Interviewer: What surface of the target does the binder cover?

Designer: It lies across two helices and their connecting loop on a bacterial nucleotidyltransferase substrate binding protein like protein, where hydrophobic side chains sit among charged ones. The structures and outcomes we discuss are a model's predictions, plausible but not confirmed by measurement.

Interviewer: The target sequence is: MPDSDLVRDILEQMLKATYTIQRRFASIQAPADFLASDEGIDRLDAICMQLIAVGESVKNLDKITGGALLSRYPDIEWRRLMGMRDFLSHHYFDLNEQIVYSVCAKHIPQLQQEIARMLKDLAADSGA

The starting minibinder is: MLSDKELVERARRHAENGELDEAIDIIEELLFGVDLKPYFERNPDKAPEIVEKVIEFFEEIFQ

A model of the two together, with the target as the first chain:
Amino acid sequence: MPDSDLVRDILEQMLKATYTIQRRFASIQAPADFLASDEGIDRLDAICMQLIAVGESVKNLDKITGGALLSRYPDIEWRRLMGMRDFLSHHYFDLNEQIVYSVCAKHIPQLQQEIARMLKDLAADSGA
Amino acid sequence: MLSDKELVERARRHAENGELDEAIDIIEELLFGVDLKPYFERNPDKAPEIVEKVIEFFEEIFQ
Repeated sequence: MPDSDLVRDILEQMLKATYTIQRRFASIQAPADFLASDEGIDRLDAICMQLIAVGESVKNLDKITGGALLSRYPDIEWRRLMGMRDFLSHHYFDLNEQIVYSVCAKHIPQLQQEIARMLKDLAADSGA
Repeated sequence: MLSDKELVERARRHAENGELDEAIDIIEELLFGVDLKPYFERNPDKAPEIVEKVIEFFEEIFQ
């Protein structure tokens, strides 16, 4: 059995990252807003780092659980998060504001909701 | 409905056939519905390179 304390700790860090992302995204209404000021650029860089960390955590959870955890939550495109992490971390192109905007606007609320449900389910499975 | 592995394979075939717009449509979906048109309008020469890199990253994930 995977270490449930370790799995829970990773999920909690991912959940915290989604709240941090939402706070830093709150004033952004279009991808170009990230580039309009030094503050916008700082927000973009910070969110990008958080998204890379989330993608790495997805890889770690999948490895630790042998694929058994994430397969239970198919509403999230977990492997697309891994591919996004690879693209963002390699810094090949000046594209990050487009990708980050799309993820933040369209997908972070659902990811946050599902991580919260995973944590609730994990507590129920352990008899907590 | 196509699995993500099938989407990546289709994107590879489009790229190999020089069907760049079709490959772009697929990588936009794989990258969470990003709209790449504004970027490629500013950077028309970058599309083949970006398409190739995105396909490579996802091929490695779905191997």

How do we tell their residues apart?

Designer: The binder has 63 residues, and every target residue we mention has a higher number. Each variant is made from the baseline, the best design so far, and compared with it.

Interviewer: Take Glu29 to Gln, Phe32 to Asn and Phe57 to Trp. What do the original residues touch, and what happens?

Designer: Glu29 in helix 2 forms a salt bridge with the target's Arg80. Phe32, in the following loop, nestles among Arg80, Leu81, Met84, Val103 and His107, while Phe57 in helix 4 meets Asp86, Phe87 and His90. The variant is computed to be unfavorable, with no reliable placement on the target. Losing both a charge pair and the loop's ring may be responsible.

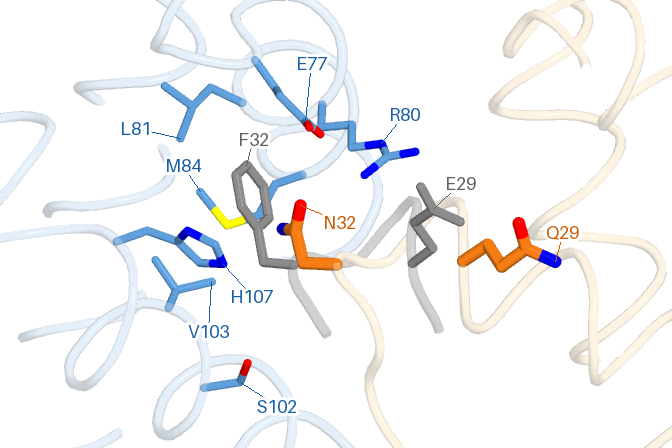
Phe32 to Asn and Glu29 to Gln near Arg80, Met84 and His107, with old side chains gray, new ones orange and target residues blue. Here and below, any dashes link polar atoms that lie close in one sampled model; the discussion ignores those that don't recur across predictions.

Interviewer: What about Glu29 to Lys, Tyr39 to Gln and Ile61 to Leu?

Designer: Glu29 pairs with Arg80, Tyr39 in helix 3 rests on Asp94 and Leu95, and Ile61 in helix 4 touches Arg79 and Met82. This is computed to be neutral, so the baseline stays. Lys29 loses the salt bridge but keeps a backbone hydrogen bond, Gln39 touches Leu95 and bonds to Phe93's backbone, and Leu61 meets Gly83. That salt bridge seems dispensable here.

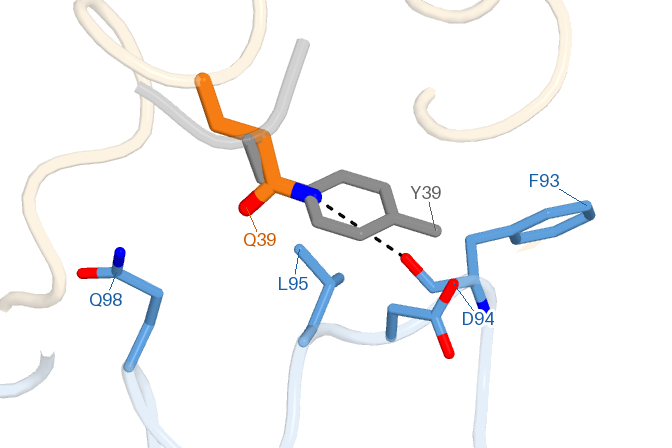
Tyr39 to Gln beside the target's Phe93, Asp94 and Leu95.

Interviewer: And Leu36 to Gly with Phe57 to Asn?

Designer: Leu36 in helix 3 touches Leu95, and Phe57 covers Asp86, Phe87 and His90. The pair is computed to be unfavorable, and no dependable complex emerges. Both replacements remove hydrophobic surface, and glycine may also loosen the helix.

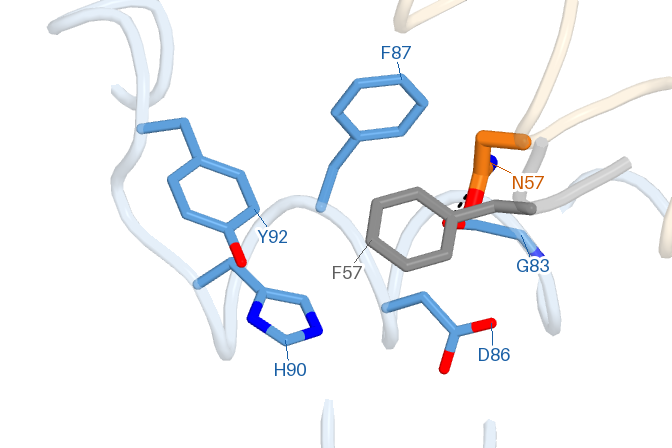
Phe57 to Asn near the target's Asp86, Phe87 and His90.

Interviewer: How do Leu30 to Tyr, Val34 to Tyr and Arg42 to Leu fare?

Designer: Leu30 in helix 2 grazes Arg80, the loop's Val34 lies against Gln98 and Ile99, and Arg42 in helix 3 has no consistent partner. The variant is computed to be unfavorable. Its position on the target is uncertain, so crowding by the tyrosines is only a guess.

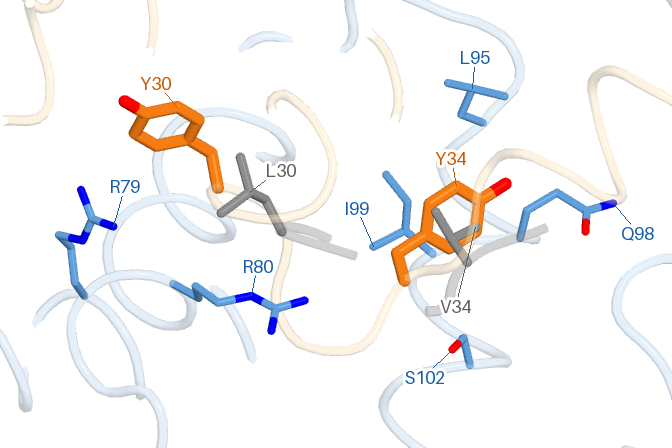
Val34 to Tyr and Leu30 to Tyr, with the target's Arg80, Gln98 and Ile99.

Interviewer: What does Lys53 to Arg do alone?

Designer: Lys53 in helix 4 leans on the target's Phe93. The replacement is computed to make no real difference and is not kept. Arginine, also long and positive, preserves that contact, and the binder's Val54 now reaches Phe93 too.

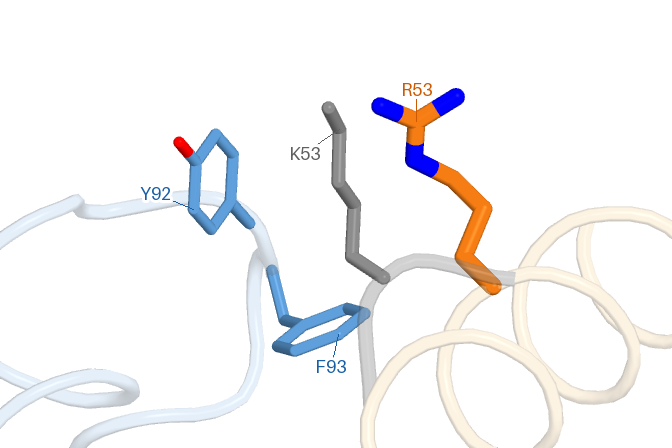
Lys53 to Arg beside the target's Tyr92 and Phe93.

Interviewer: Suppose Lys53 to Arg comes with Phe32 to Trp and Phe57 to Ile.

Designer: Lys53 touches Phe93, Phe32 occupies the pocket between Arg80 and His107, and Phe57 lies over Phe87 and its neighbors. This is computed to be strongly favorable and becomes the baseline. Trp32 keeps the pocket contacts except Met84, Arg53 hydrogen-bonds to Tyr92, and Ile57 meets Gly83, Asp86 and Phe87. The smaller isoleucine may fit the target helix better, though this variant alone cannot assign credit.

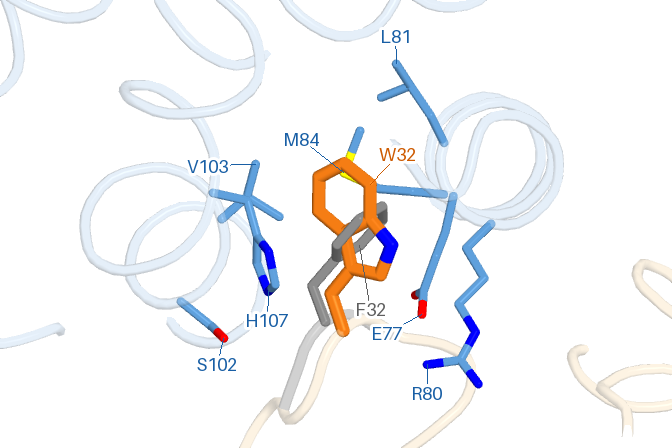
Phe32 to Trp among the target's Arg80, Leu81, Val103 and His107.

Interviewer: What happens with Leu31 to Gly?

Designer: Leu31 in helix 2 only brushes Phe87 and Ile99. Its replacement is computed to be strongly unfavorable, leaving no trustworthy binding arrangement. Such light contacts hardly explain that. Leucine may support the binder's own fold just before the loop, where glycine would add flexibility.

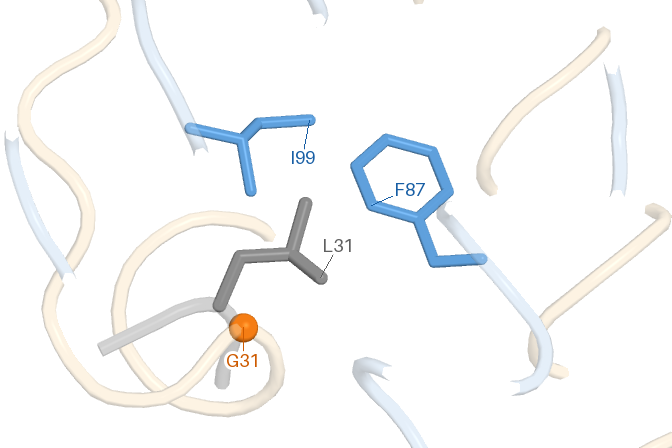
Leu31 to Gly near the target's Phe87 and Ile99.

Interviewer: Consider Asp4 to Tyr, Trp32 to Ile and Phe58 to Gln.

Designer: Asp4 in helix 1 forms a salt bridge with Arg80, Trp32 fills the pocket, and Phe58 in helix 4 touches Arg80 and Gly83. Together the replacements are computed to be strongly unfavorable, with no convincing placement. Losing the acid or either ring could contribute.

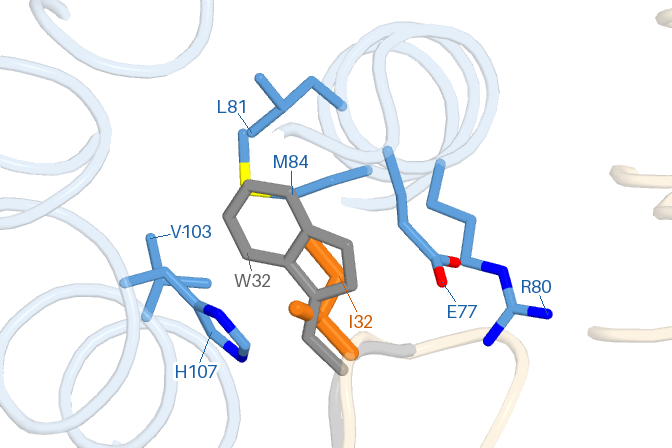
Trp32 to Ile among the target's Arg80, Leu81, Val103 and His107.

Interviewer: And Trp32 to Phe by itself?

Designer: Trp32 touches Arg80, Leu81, Val103 and His107. Restoring phenylalanine is computed to be favorable and is carried forward. Phe32 regains Met84 and a backbone hydrogen bond to Ser102, while the binder's Glu49 and Ile50 pick up Phe93. The earlier gain therefore seems to come from Ile57, alone or together with Arg53.

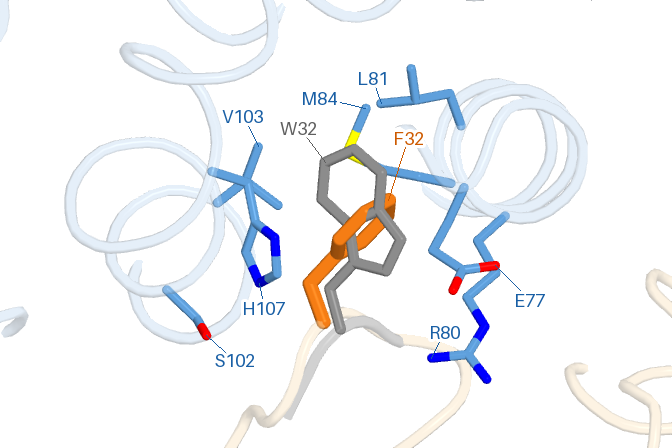
Trp32 to Phe with the target's Met84, Ser102 and His107.

Interviewer: What of Val34 to Leu, Tyr39 to Arg and Lys46 to Arg?

Designer: Val34 meets Gln98 and Ile99, Tyr39 meets Asp94 and Leu95, and Lys46 in helix 4 makes no lasting contact. The set is computed to be strongly unfavorable. Leu34 adds Leu95 and Arg39 gains a salt bridge with Glu97, but the binder's Ile50 and Ile57 lose Phe87. The new contacts may come at the expense of helix 4's packing.

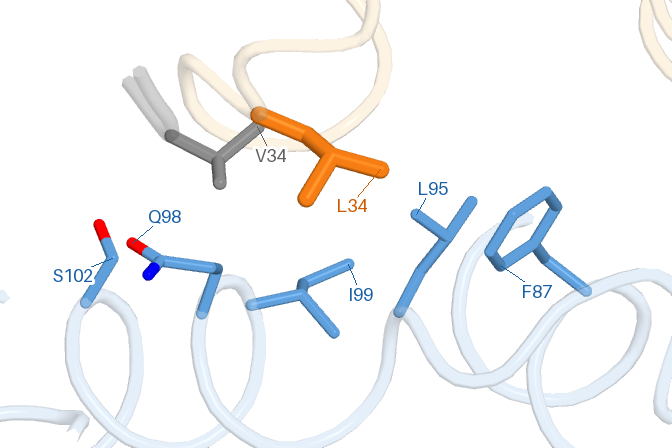
Val34 to Leu near the target's Leu95, Gln98 and Ile99.

Interviewer: How about Phe32 to Trp with Phe62 to Tyr?

Designer: Phe32 sits in the pocket, and Phe62 in helix 4 lies against Arg79. This variant is computed to be unfavorable. Tyr62 keeps its partner and Trp32 adds Glu77, but Glu49 and Ile50 let go of the target's Phe93. That matches the earlier preference for Phe32 in this setting, so the tyrosine need not be at fault.

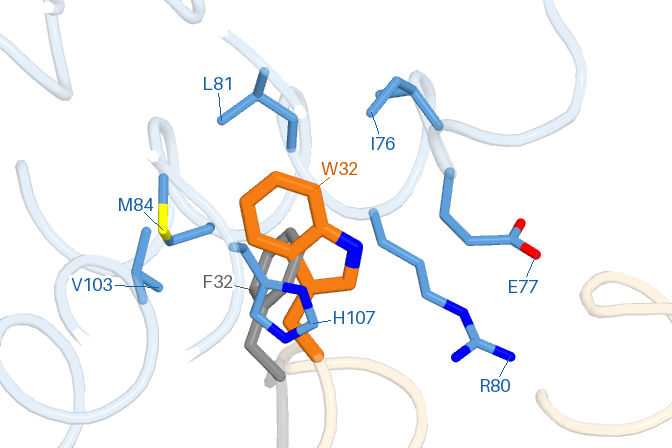
Phe32 to Trp beside the target's Glu77, Arg80, Met84 and His107.

Interviewer: And Phe32 to Tyr with Arg53 to Val?

Designer: Phe32 has its usual pocket partners, while Arg53 now only skims His90 and Tyr92. The result is computed to be neutral, leaving the baseline unchanged. Tyr32 keeps the packing and hydrogen-bonds to Leu81's backbone, and Val53 touches Phe87, Tyr92 and Phe93. Both positions appear to allow some variety, unless opposing effects cancel.

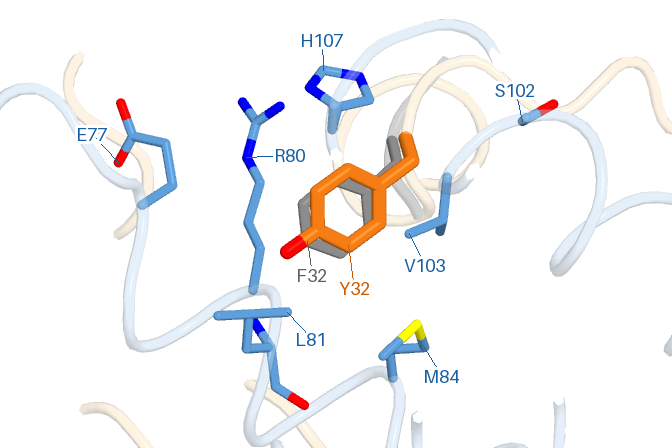
Phe32 to Tyr among the target's Leu81, Met84, Val103 and His107.

Interviewer: What follows from Phe32 to Trp with Phe58 to Leu?

Designer: Phe32 and Phe58 both touch Arg80, the former from the pocket and the latter alongside Gly83. The pair is computed to be favorable and becomes the baseline. The binder shifts, with Trp32 holding the pocket, Met84 included, and Leu58 just grazing Phe87. Its Asp4 gains a salt bridge with Arg79, and Leu31 settles against Phe87. Only Leu58 distinguishes this design from the earlier Trp32 baseline, so the smaller side chain probably permits the new seating.

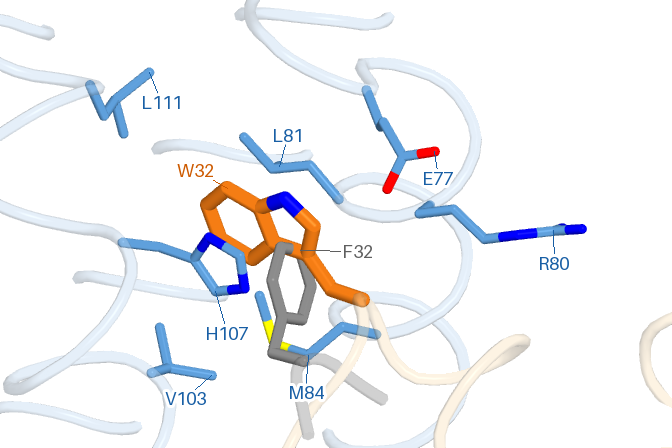
Phe32 to Trp with the target's Arg80, Met84, His107 and Leu111.

Interviewer: From there, what about Trp32 to Phe and Gly33 to Asn?

Designer: Trp32 fills the pocket with a backbone hydrogen bond to His107, and its loop neighbor Gly33 makes one to Lys106. The variant is computed to be unfavorable. Phe32 adds Phe87, and Asn33 adds bonds to Ser102 and His107, but the binder moves and loses the bridge from Asp4 to Arg79. That movement may cost more than the added bonds provide.

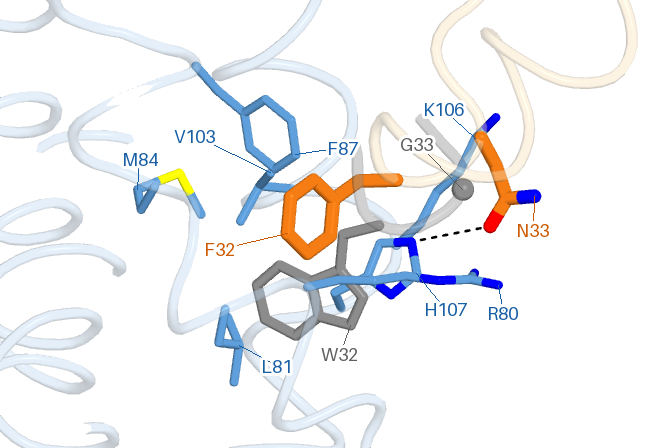
Trp32 to Phe and Gly33 to Asn near the target's Phe87, Lys106 and His107.

Interviewer: Take Asp4 to Arg, Val54 to Ile and Ile57 to Ser.

Designer: Asp4 pairs with Arg79 and Arg80. In helix 4, Val54 and Ile57 both touch Phe87 and Tyr92, and Ile57 also meets His90. This is computed to be strongly unfavorable. Arg4 puts positive charge beside Arg79, Ile54 meets Phe87, Phe93 and Leu95, and Ser57 bonds to His91 and touches Phe93. Repulsion and lost hydrophobic packing at 57 are both plausible causes.

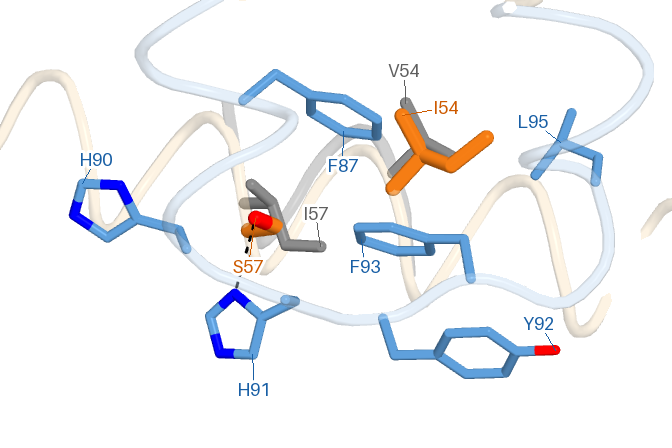
Ile57 to Ser and Val54 to Ile beside the target's Phe87, His91 and Phe93.

Interviewer: How does Leu36 to Phe fare with Leu58 to Val?

Designer: Leu36 lightly contacts Leu95, Gln98 and Ile99, and Leu58 grazes Phe87. The variant is computed to be strongly unfavorable. Phe36 presses closer to those partners and Val58 still only brushes Phe87, but Glu29 loses its bridge to Arg80, and Asp35 and Arg42 lose hydrogen bonds to Gln98. The ring may disturb its neighbors, or valine, a poorer helix former, may unsettle helix 4.

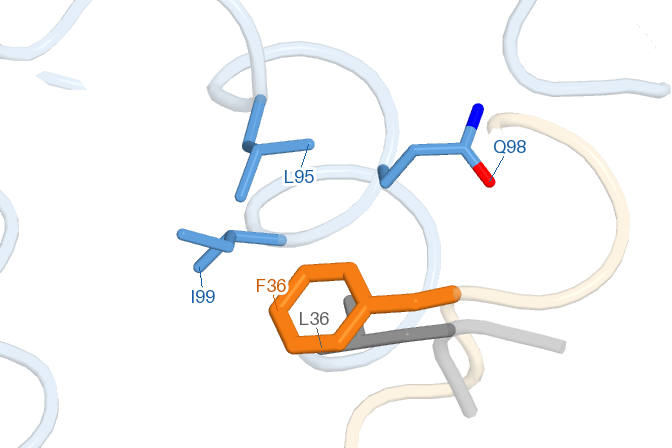
Leu36 to Phe near the target's Leu95, Gln98 and Ile99.

Interviewer: And if Leu58 to Val comes with Leu30 to Glu?

Designer: Leu58 skims Phe87, as Leu30 does Arg80, Gly83 and Met84. This pair too is computed to be strongly unfavorable. Glu30 forms a salt bridge with Arg80 and Val58 rests on Phe87, but the binder shifts, costing Asp4 its bridge to Arg79 and Trp32 its contact with Leu81. Valine is a suspect in both variants, though neither isolates it.

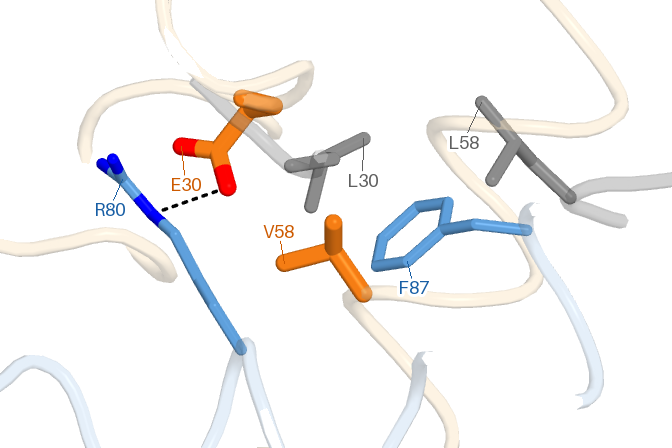
Leu30 to Glu and Leu58 to Val with the target's Arg80 and Phe87.

Interviewer: What about Asp4 to Arg, Trp32 to Phe and Pro38 to Lys?

Designer: Asp4 pairs with Arg79 and Arg80, Trp32 occupies the pocket, and Pro38 in helix 3 just reaches Gln98. The combination is computed to be strongly unfavorable and gives no reliable complex. An arginine facing the target's arginines is a likely liability, but the other replacements may contribute.

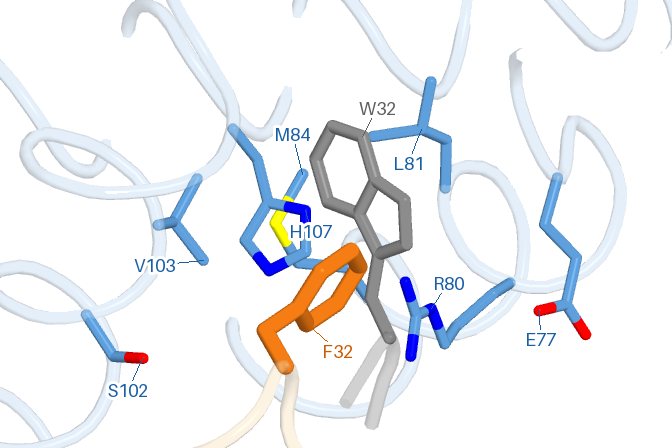
Trp32 to Phe among the target's Arg80, Met84, Val103 and His107.

Interviewer: Which design is best overall?

Designer: The one carrying Phe32 to Trp, Lys53 to Arg, Phe57 to Ile and Phe58 to Leu. Against the start it is computed to be strongly favorable, and its interface is predicted with confidence.

Its sequence is: MLSDKELVERARRHAENGELDEAIDIIEELLWGVDLKPYFERNPDKAPEIVERVIEILEEIFQ

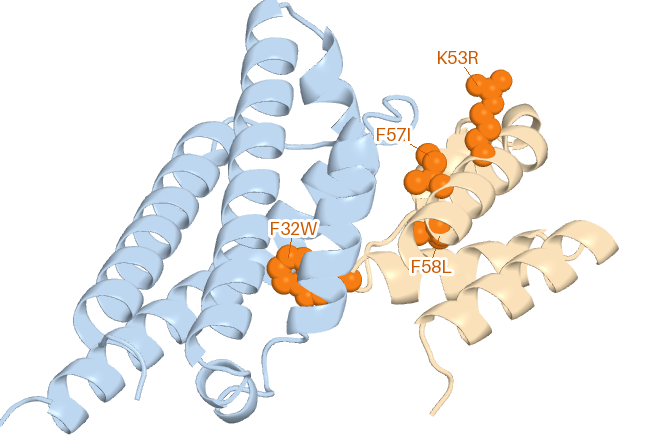
The whole final complex, with the target pale blue, the binder pale orange and side chains that differ from the start as orange spheres.

Interviewer: So what does this target want from a binder?

Designer: The predictions favor an aromatic ring at binder position 32, set among the target's Arg80, Leu81, Met84, Val103 and His107. Phenylalanine does better than tryptophan alongside Phe58, but tryptophan with Leu58 leads overall. They also favor aliphatic side chains against the target's Phe87, notably Ile57 along with Val54 and Leu31, which may also support the fold. Position 53 seems more tolerant.

Around those contacts, they favor an acid at position 4 facing Arg79 and Arg80, and a loop whose backbone bonds to Gln98, Ser102, Lys106 and His107. They disfavor glycine at 31. With less certainty, because the replacements come in groups, they also disfavor arginine at 4, nonaromatic residues at 32, small polar residues at 57, valine at 58, and extra bulk at 34 or 36. In these predictions, a new salt bridge or hydrogen bond does not appear to make up for disturbing the contacts already in place.